# Mutating a nanobody against a Rhodospirillaceae thioesterase

The target was a thioesterase from a Rhodospirillaceae bacterium.

Target sequence: MTEKEYPSRRNFSFFVDIPTRWMDSDVYGHVNNVEYYSYIDTAVNMHLVKKVMLNPNTASVFGVVAETGCKFFKEIQHPDIVEAGIRVMRIGNSSVTYQVALFRHSDGSLAALGHFVHVYVDRKTRRPKTVPDAFRGELNKLIT

Starting nanobody, numbered sequentially along its chain: EVQLVESGGGLVQAGGSLRLSCVASGITLGNGLTAWYRQPPGNERDWVATILRNVTVYADSVKGRFTVSRDNAKNTLYLQMNSLEPEDTATYYCWDMGHGIWGQGTLVTVSS

A model of the two together, with the target as the first chain:
């Protein structure tokens, strides 16, 4: 088996800083693993807000989470900042697959590596729709 | 009935401050993505600020002057507007992404 290297910070081109909250923690002071998925979701959506600016004219189309998963490497302790880096692994007709890396600000280490799949749908019908051209343009910039 | 209701608009002099409120009923704002937009007279609606979870982001034109916040106990989104300029004159709307709903708006007029 070939040895796989985990991605470094340099492999990601867009970052969101997400401060931890005390309520993220379990009774032992470590961030609950459920919250890692919240950090992943926040990073993906904040990229769309910052780069595509959710326009009222496009409000009828939005992404739903079709799949997400996470490999955990290190615990995060409050207080810290989660530096969430995203990149795009694949853009389909109506779907986008991201990789999201969660780095601890406190020591710069990789705490988790996750994947996240958006399927774009019509808000009313919930049927899949083509990823909007403006979204696709910005998402292409994240393919590395 | 699901609705968002903005309040706190009015006439204010340049350099002044206002705090807008957006009260949600029939839905819970929670950690969701909610935002402020504004529509200047005779113009299209422009994005102002967004909050998702505990992360906030602002349009360049308001950064440093406006602060978005949320009080989940009151199910209310706020926009604190400081150092107001005549160019901030607009109807301000709150928006909830999860449900795709808008409020009715509150008018802010900034006199020179």
């Amino acid at each position: 088996m070939t040895e796989k290297e985990y991605p470094s910070r340099r492999n990601f081109s867009f970052f969101v800083d997400i401060p931890t909250r005390w309520m993220d923690s379990d009774v032992y002071g470590h961030v609950n693993n459920v919250e890692y998925y919240s950090y992943i979701d926040t990073a993906v959506n904040m990229h769309l807000v910052k780069k595509v600016m959710l326009n009222p004219n496009t409000a009828s189309v939005f992404g739903v989470v079709a799949e997400t998963g996470c490999k955990f490497f290190k615990e995060i302790q409050h207080p810290d900042i989660v530096e969430a880096g995203i990149r795009v692994m694949r853009i389909g007709n109506s779907s986008v697959t991201y990789q999201v890396a969660l780095f601890r600000h406190s020591d710069g280490s990789l705490a988790a590596l996750g994947h996240f799949v958006h399927v774009y749908v019509d808000r009313k019908t919930r049927r899949p729709k083509t990823v909007p051209d403006a979204f696709r343009g910005e998402l292409n910039k994240l393919i590395t | 009935e699901v609705q968002l209701v903005e309040s706190g608009g009015g006439l204010v002099q340049a350099g002044g401050s206002l705090r807008l409120s957006c009260v949600a009923s029939g839905i819970t704002l929670g950690n969701g993505l909610t935002a402020w937009y504004r529509q200047p007279p005779g113009n299209e609606r422009d994005w102002v600020a967004t909050i998702l979870r505990n992360v906030t982001v602002y349009a360049d034109s308001v950064k440093g002057r406006f602060t978005v916040s949320r009080d989940n106990a009151k199910n209310t989104l706020y926009l604190q507007m400081n150092s107001l300029e005549p160019e901030d004159t607009a109807t301000y709307y709150c928006w909830d992404m999860g449900h795709g709903i808008w409020g009715q708006g509150t008018l802010v007029t900034v006199s020179s």

Every structure here was generated by a model, and every effect on binding was predicted from those structures rather than measured.

## 1. H99W

With H99W in CDR3, predicted binding appeared unaffected, and the starting design remained the parent, the best design so far. Histidine and tryptophan both only grazed target R123, so the larger ring apparently found nothing new to rest against.

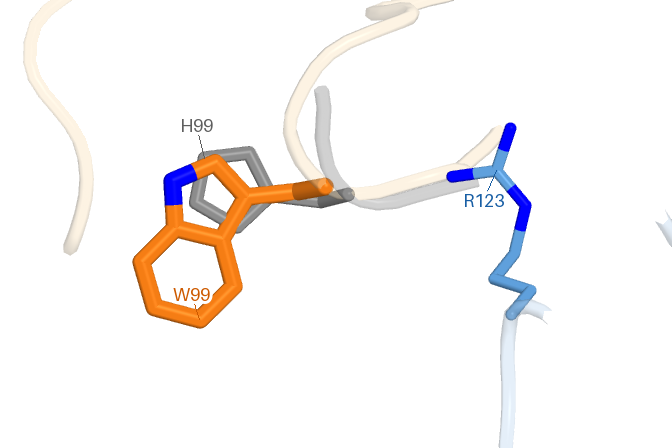
H99W near target R123, with the old side chain gray, the new one orange and target residues blue. The close-ups each come from a single predicted structure, whose polar contacts are dashed; a bond that most other predictions lack is treated as absent in the text.

## 2. N54T

N54T, in CDR2, destabilized the modelled complex and was dropped. Asparagine had hydrogen-bonded to the backbone of target P19 and leaned on target R21. Threonine kept only the R21 contact, perhaps because its hydroxyl could not reach as far as the amide.

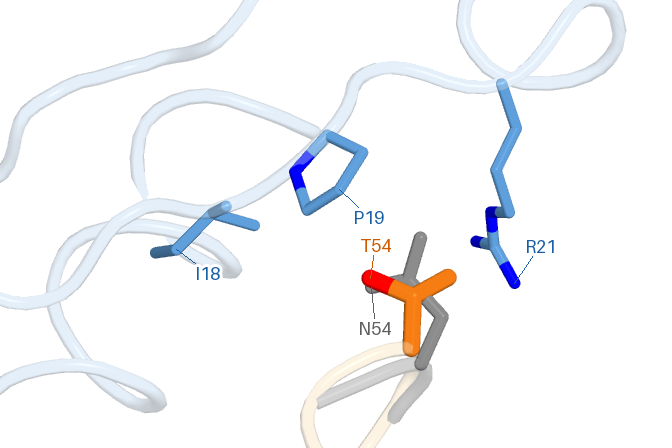
N54T beside target I18, P19 and R21.

## 3. N54F

The N54F change seemed to hurt predicted binding, so asparagine stayed. Phenylalanine lay against target R21 but had no polar group to offer the P19 backbone. The pose also shifted, and binder R53 lost its salt bridge to target D24. Packing alone was apparently a poor substitute for the hydrogen bond.

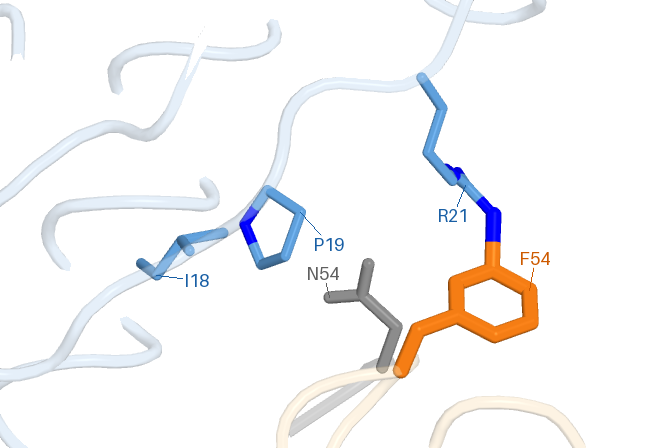
N54F beside target I18, P19 and R21.

## 4. V55E

Judged against the parent, the effect of V55E in CDR2 was a large reduction in predicted binding. Valine had nestled among target I18, T42 and M46. The variant could not be placed reliably, so its contacts were unknown, but burying a charge in that mostly nonpolar patch would probably be costly.

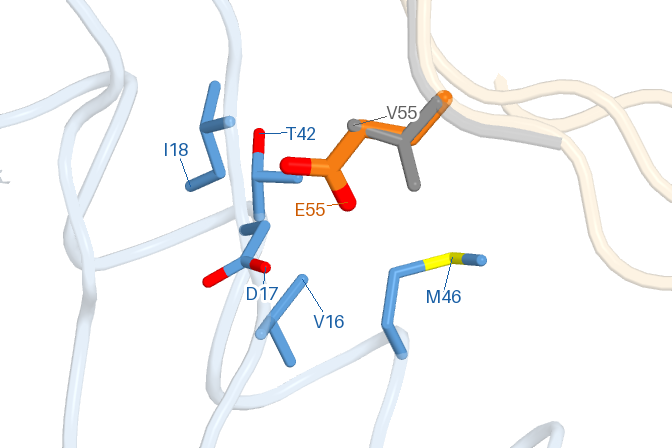
V55E laid onto the parent's pose, with target V16, D17, I18, T42 and M46.

## 5. T50V

Placed in the parent's CDR2, T50V seemed unfavorable to predicted binding and was discarded. Threonine had touched target V49, and valine reached M46 as well. Meanwhile, binder L52 lost target M46, and binder N31 lost its hydrogen bond to target R21. Those losses may have outweighed the new contacts.

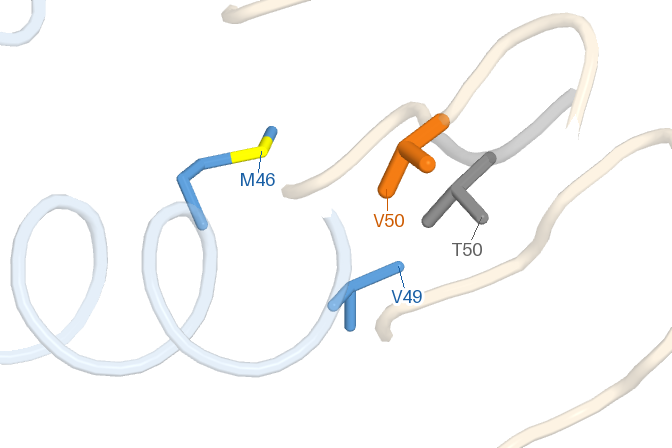
T50V next to target M46 and V49.

## 6. N54H

In the presence of N54H, predicted binding appeared enhanced, and this variant became the parent. Histidine kept the hydrogen bond to the target P19 backbone and the packing against R21, and added a hydrogen bond to R21. Its ring offered both a flat face and polar nitrogens, which plausibly set it apart from threonine and phenylalanine.

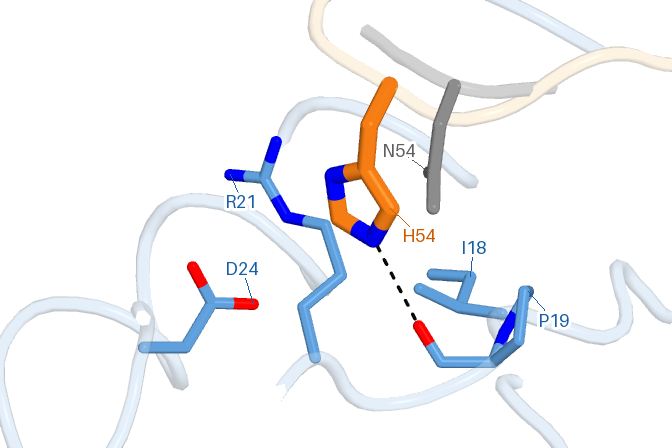
N54H among target I18, P19, R21 and D24.

## 7. L52R and G100E

Together, L52R in CDR2 and G100E in CDR3 greatly destabilized the modelled complex, and neither was kept. Leucine had rested on target T42, whereas arginine hydrogen-bonded to it and formed a salt bridge with target D41. Glutamate paired with target R123, which glycine had hardly reached.

These gains did not explain the result, and neither mutation could be blamed alone. In general, a salt bridge may not repay the cost of stripping water from its charges.

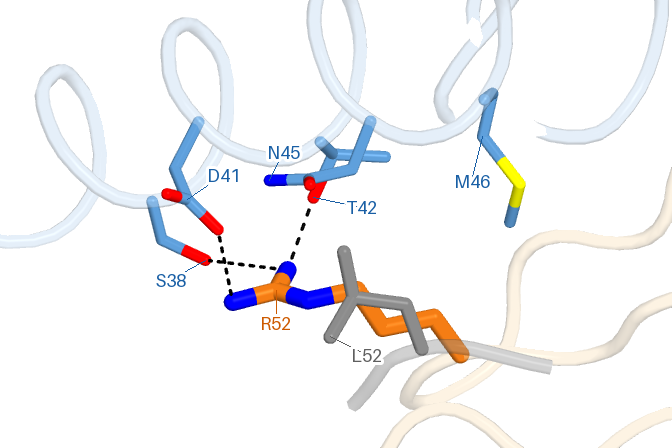
L52R with target S38, D41, T42, N45 and M46.

## 8. V57W

The V57W change in CDR2 seemed to help predicted binding and was carried forward. Valine had contacted only target M46. Tryptophan spanned target V16, T42 and M46 and hydrogen-bonded to the D17 backbone. A broad ring with one hydrogen-bond donor probably suited this surface, although the pose shifted and other contacts changed too.

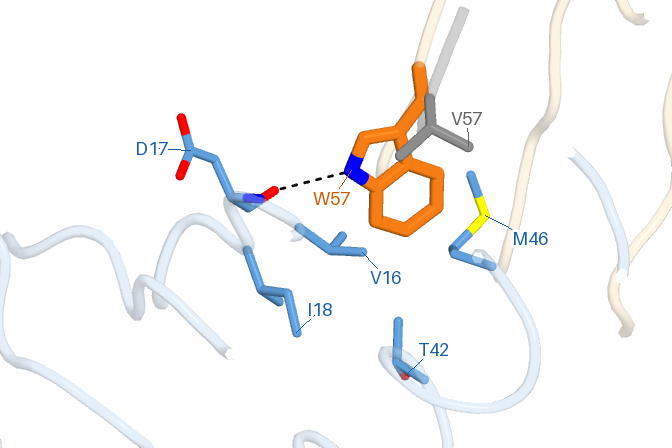
V57W with target V16, D17, I18, T42 and M46.

## 9. T50L

Relative to the new parent, T50L brought a large reduction in predicted binding. Threonine now touched target M46, and leucine added V49, but the pose moved and binder framework residue R45 lost target P56. As with valine, a more hydrophobic side chain did not pay off, and leucine's bulk may also have displaced its neighbors.

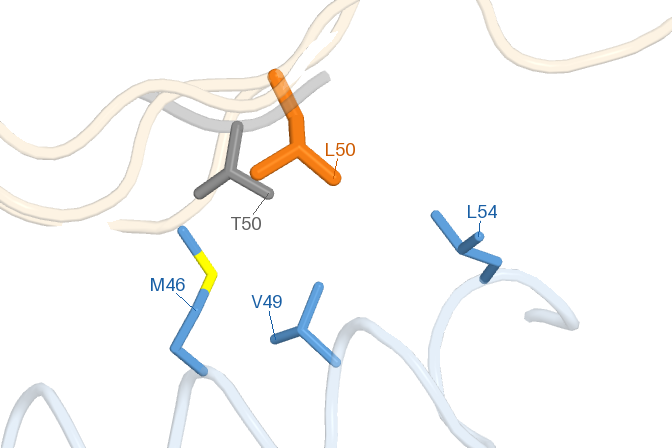
T50L near target M46, V49 and L54.

## 10. W57R

Introduced into the parent, W57R seemed highly unfavorable to predicted binding, so tryptophan stayed. No dependable pose emerged for the variant. A flexible, charged arginine was presumably ill suited to replace the ring that had covered target V16, T42 and M46.

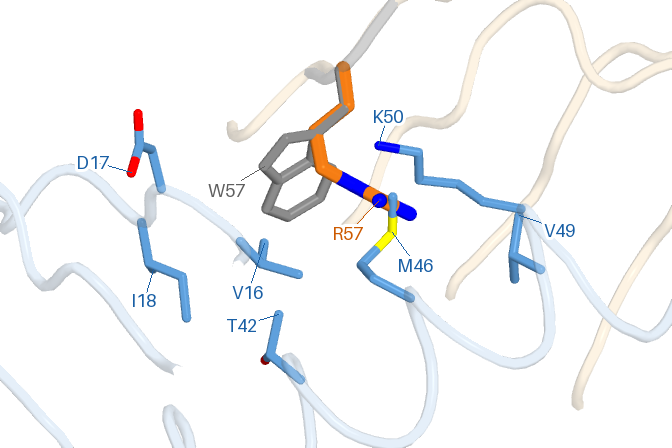
W57R laid onto the parent's pose, with target residues including V16, D17, T42 and M46.

## 11. L33N

With L33N in CDR1, predicted binding appeared sharply diminished, and the mutation was dropped. Leucine had packed against target V49, which asparagine scarcely reached. The pose shifted, and binder R53 exchanged salt bridges with target D24 and E35 for one with D41. The nonpolar contact may have helped to seat the nanobody.

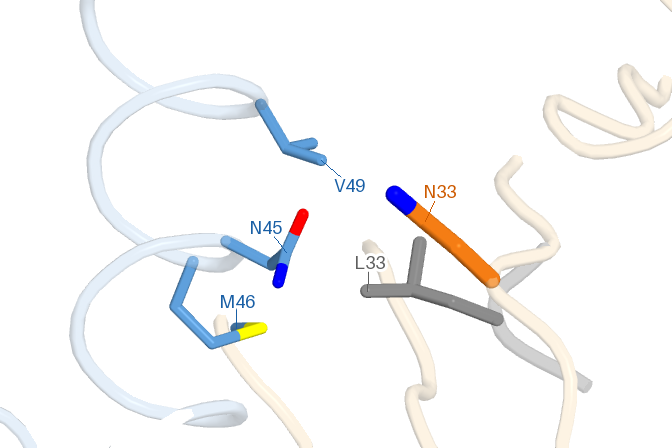
L33N beside target N45, M46 and V49.

## 12. W95M and G98K

The CDR3 pair W95M and G98K stabilized the modelled complex, and both entered the parent. Tryptophan had lain against target M53, while methionine only brushed V49. Lysine kept the backbone hydrogen bond that glycine had made to target R123.

The benefit may have been indirect, as binder M97 gained packing against target L48 and V49, and binder Y37 gained a hydrogen bond to the target M53 backbone. Neither mutation was tested alone, so the credit could not be divided.

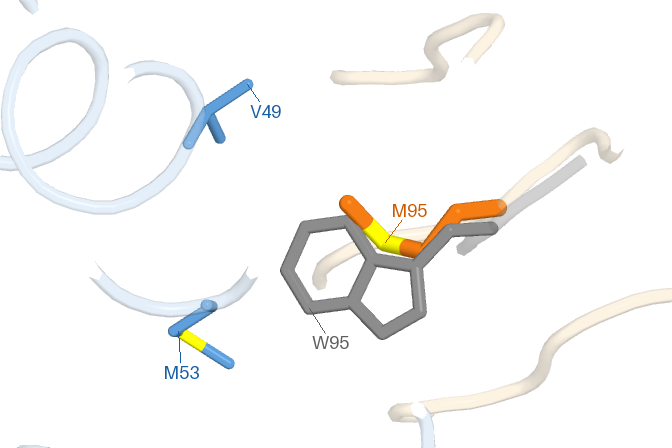
W95M near target V49 and M53.

## 13. K98W

The K98W change seemed to do little to predicted binding, and lysine stayed. Tryptophan added contact with target F62 and preserved the bond to target R123. Glycine, lysine and tryptophan all made that bond through their backbone, which may explain the tolerance.

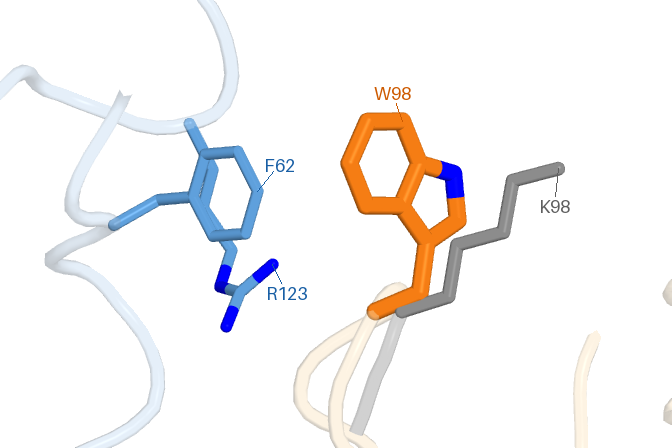
K98W with target F62 and R123.

## 14. L33E

Compared with the parent, L33E caused a large fall in predicted binding. Glutamate still packed against target V49, but binder Y37 and K98 lost their hydrogen bonds to target M53 and R123, respectively. Together with L33N, this suggested that the side chain meeting V49 needed to be nonpolar.

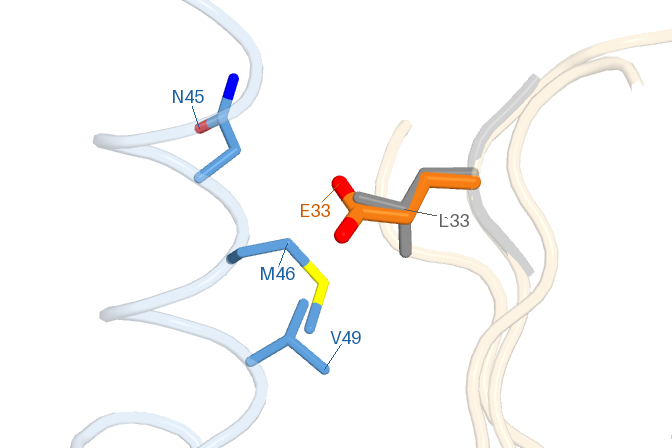
L33E beside target N45, M46 and V49.

## 15. R53K

In the parent's CDR2, R53K seemed inconsequential for predicted binding and was not adopted. Arginine had packed against target R21 and formed salt bridges with target D24 and E35. Lysine lost these contacts while remaining near the like charge of R21. The salt bridges may therefore have been worth less than they looked.

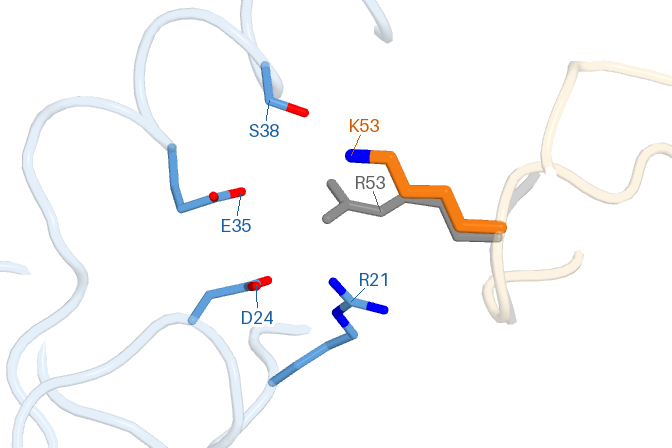
R53K among target R21, D24, E35 and S38.

## 16. L33V and R53N

With L33V in CDR1 and R53N in CDR2, predicted binding appeared diminished, and the parent stood. The shorter valine made only glancing contact with target V49. Asparagine lost the salt bridges to target D24 and E35 and hardly met R21. Earlier variants made position 33 the likelier cause, but removing the charge at 53 could also have mattered.

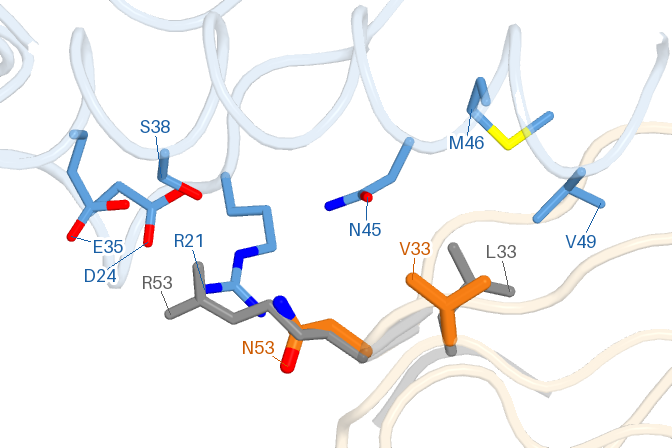
L33V and R53N with target R21, D24, E35, S38, N45, M46 and V49.

## The final design

The best design came from variant 12 and carried N54H, V57W, W95M and G98K. Its predicted binding was far better than that of the starting nanobody, and its interface was modelled with confidence.

Final sequence: EVQLVESGGGLVQAGGSLRLSCVASGITLGNGLTAWYRQPPGNERDWVATILRHVTWYADSVKGRFTVSRDNAKNTLYLQMNSLEPEDTATYYCMDMKHGIWGQGTLVTVSS

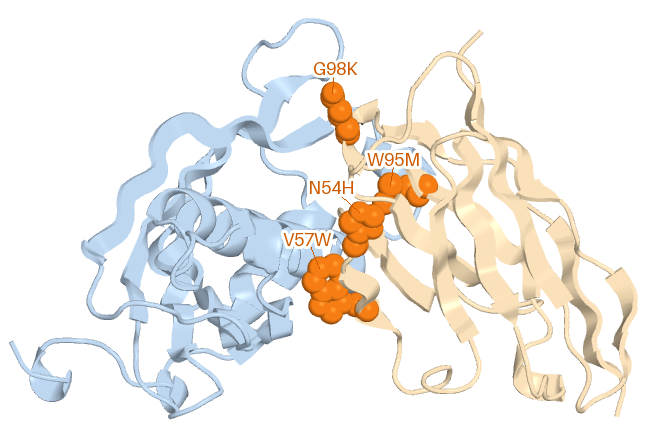
The final complex, with the target pale blue, the binder pale orange and side chains that differ from the start as orange spheres.

## What this target wants from a binder

The predictions favored nonpolar coverage of the target helix bearing T42, M46 and V49. On the binder, that meant leucine at 33 and tryptophan at 57, which also reached target V16 and the D17 backbone. Binder L52 and M97 added packing, and framework residues Y37, R45, W47 and W102 extended the interface from target V49 to P56.

They also favored threonine at binder position 50, valine over glutamate at 55, and M95 with K98 as a pair. Histidine did best of the residues tried at 54, although its hydrogen bonds did not persist in the final pose. Position 53 tolerated lysine, and 98 and 99 tolerated tryptophan.

The predictions argued against polar or charged residues at binder position 33, glutamate at 55, arginine at 57, greasier residues at 50, and the R52 and E100 pair. Added contacts, including salt bridges, did not by themselves promise stronger predicted binding.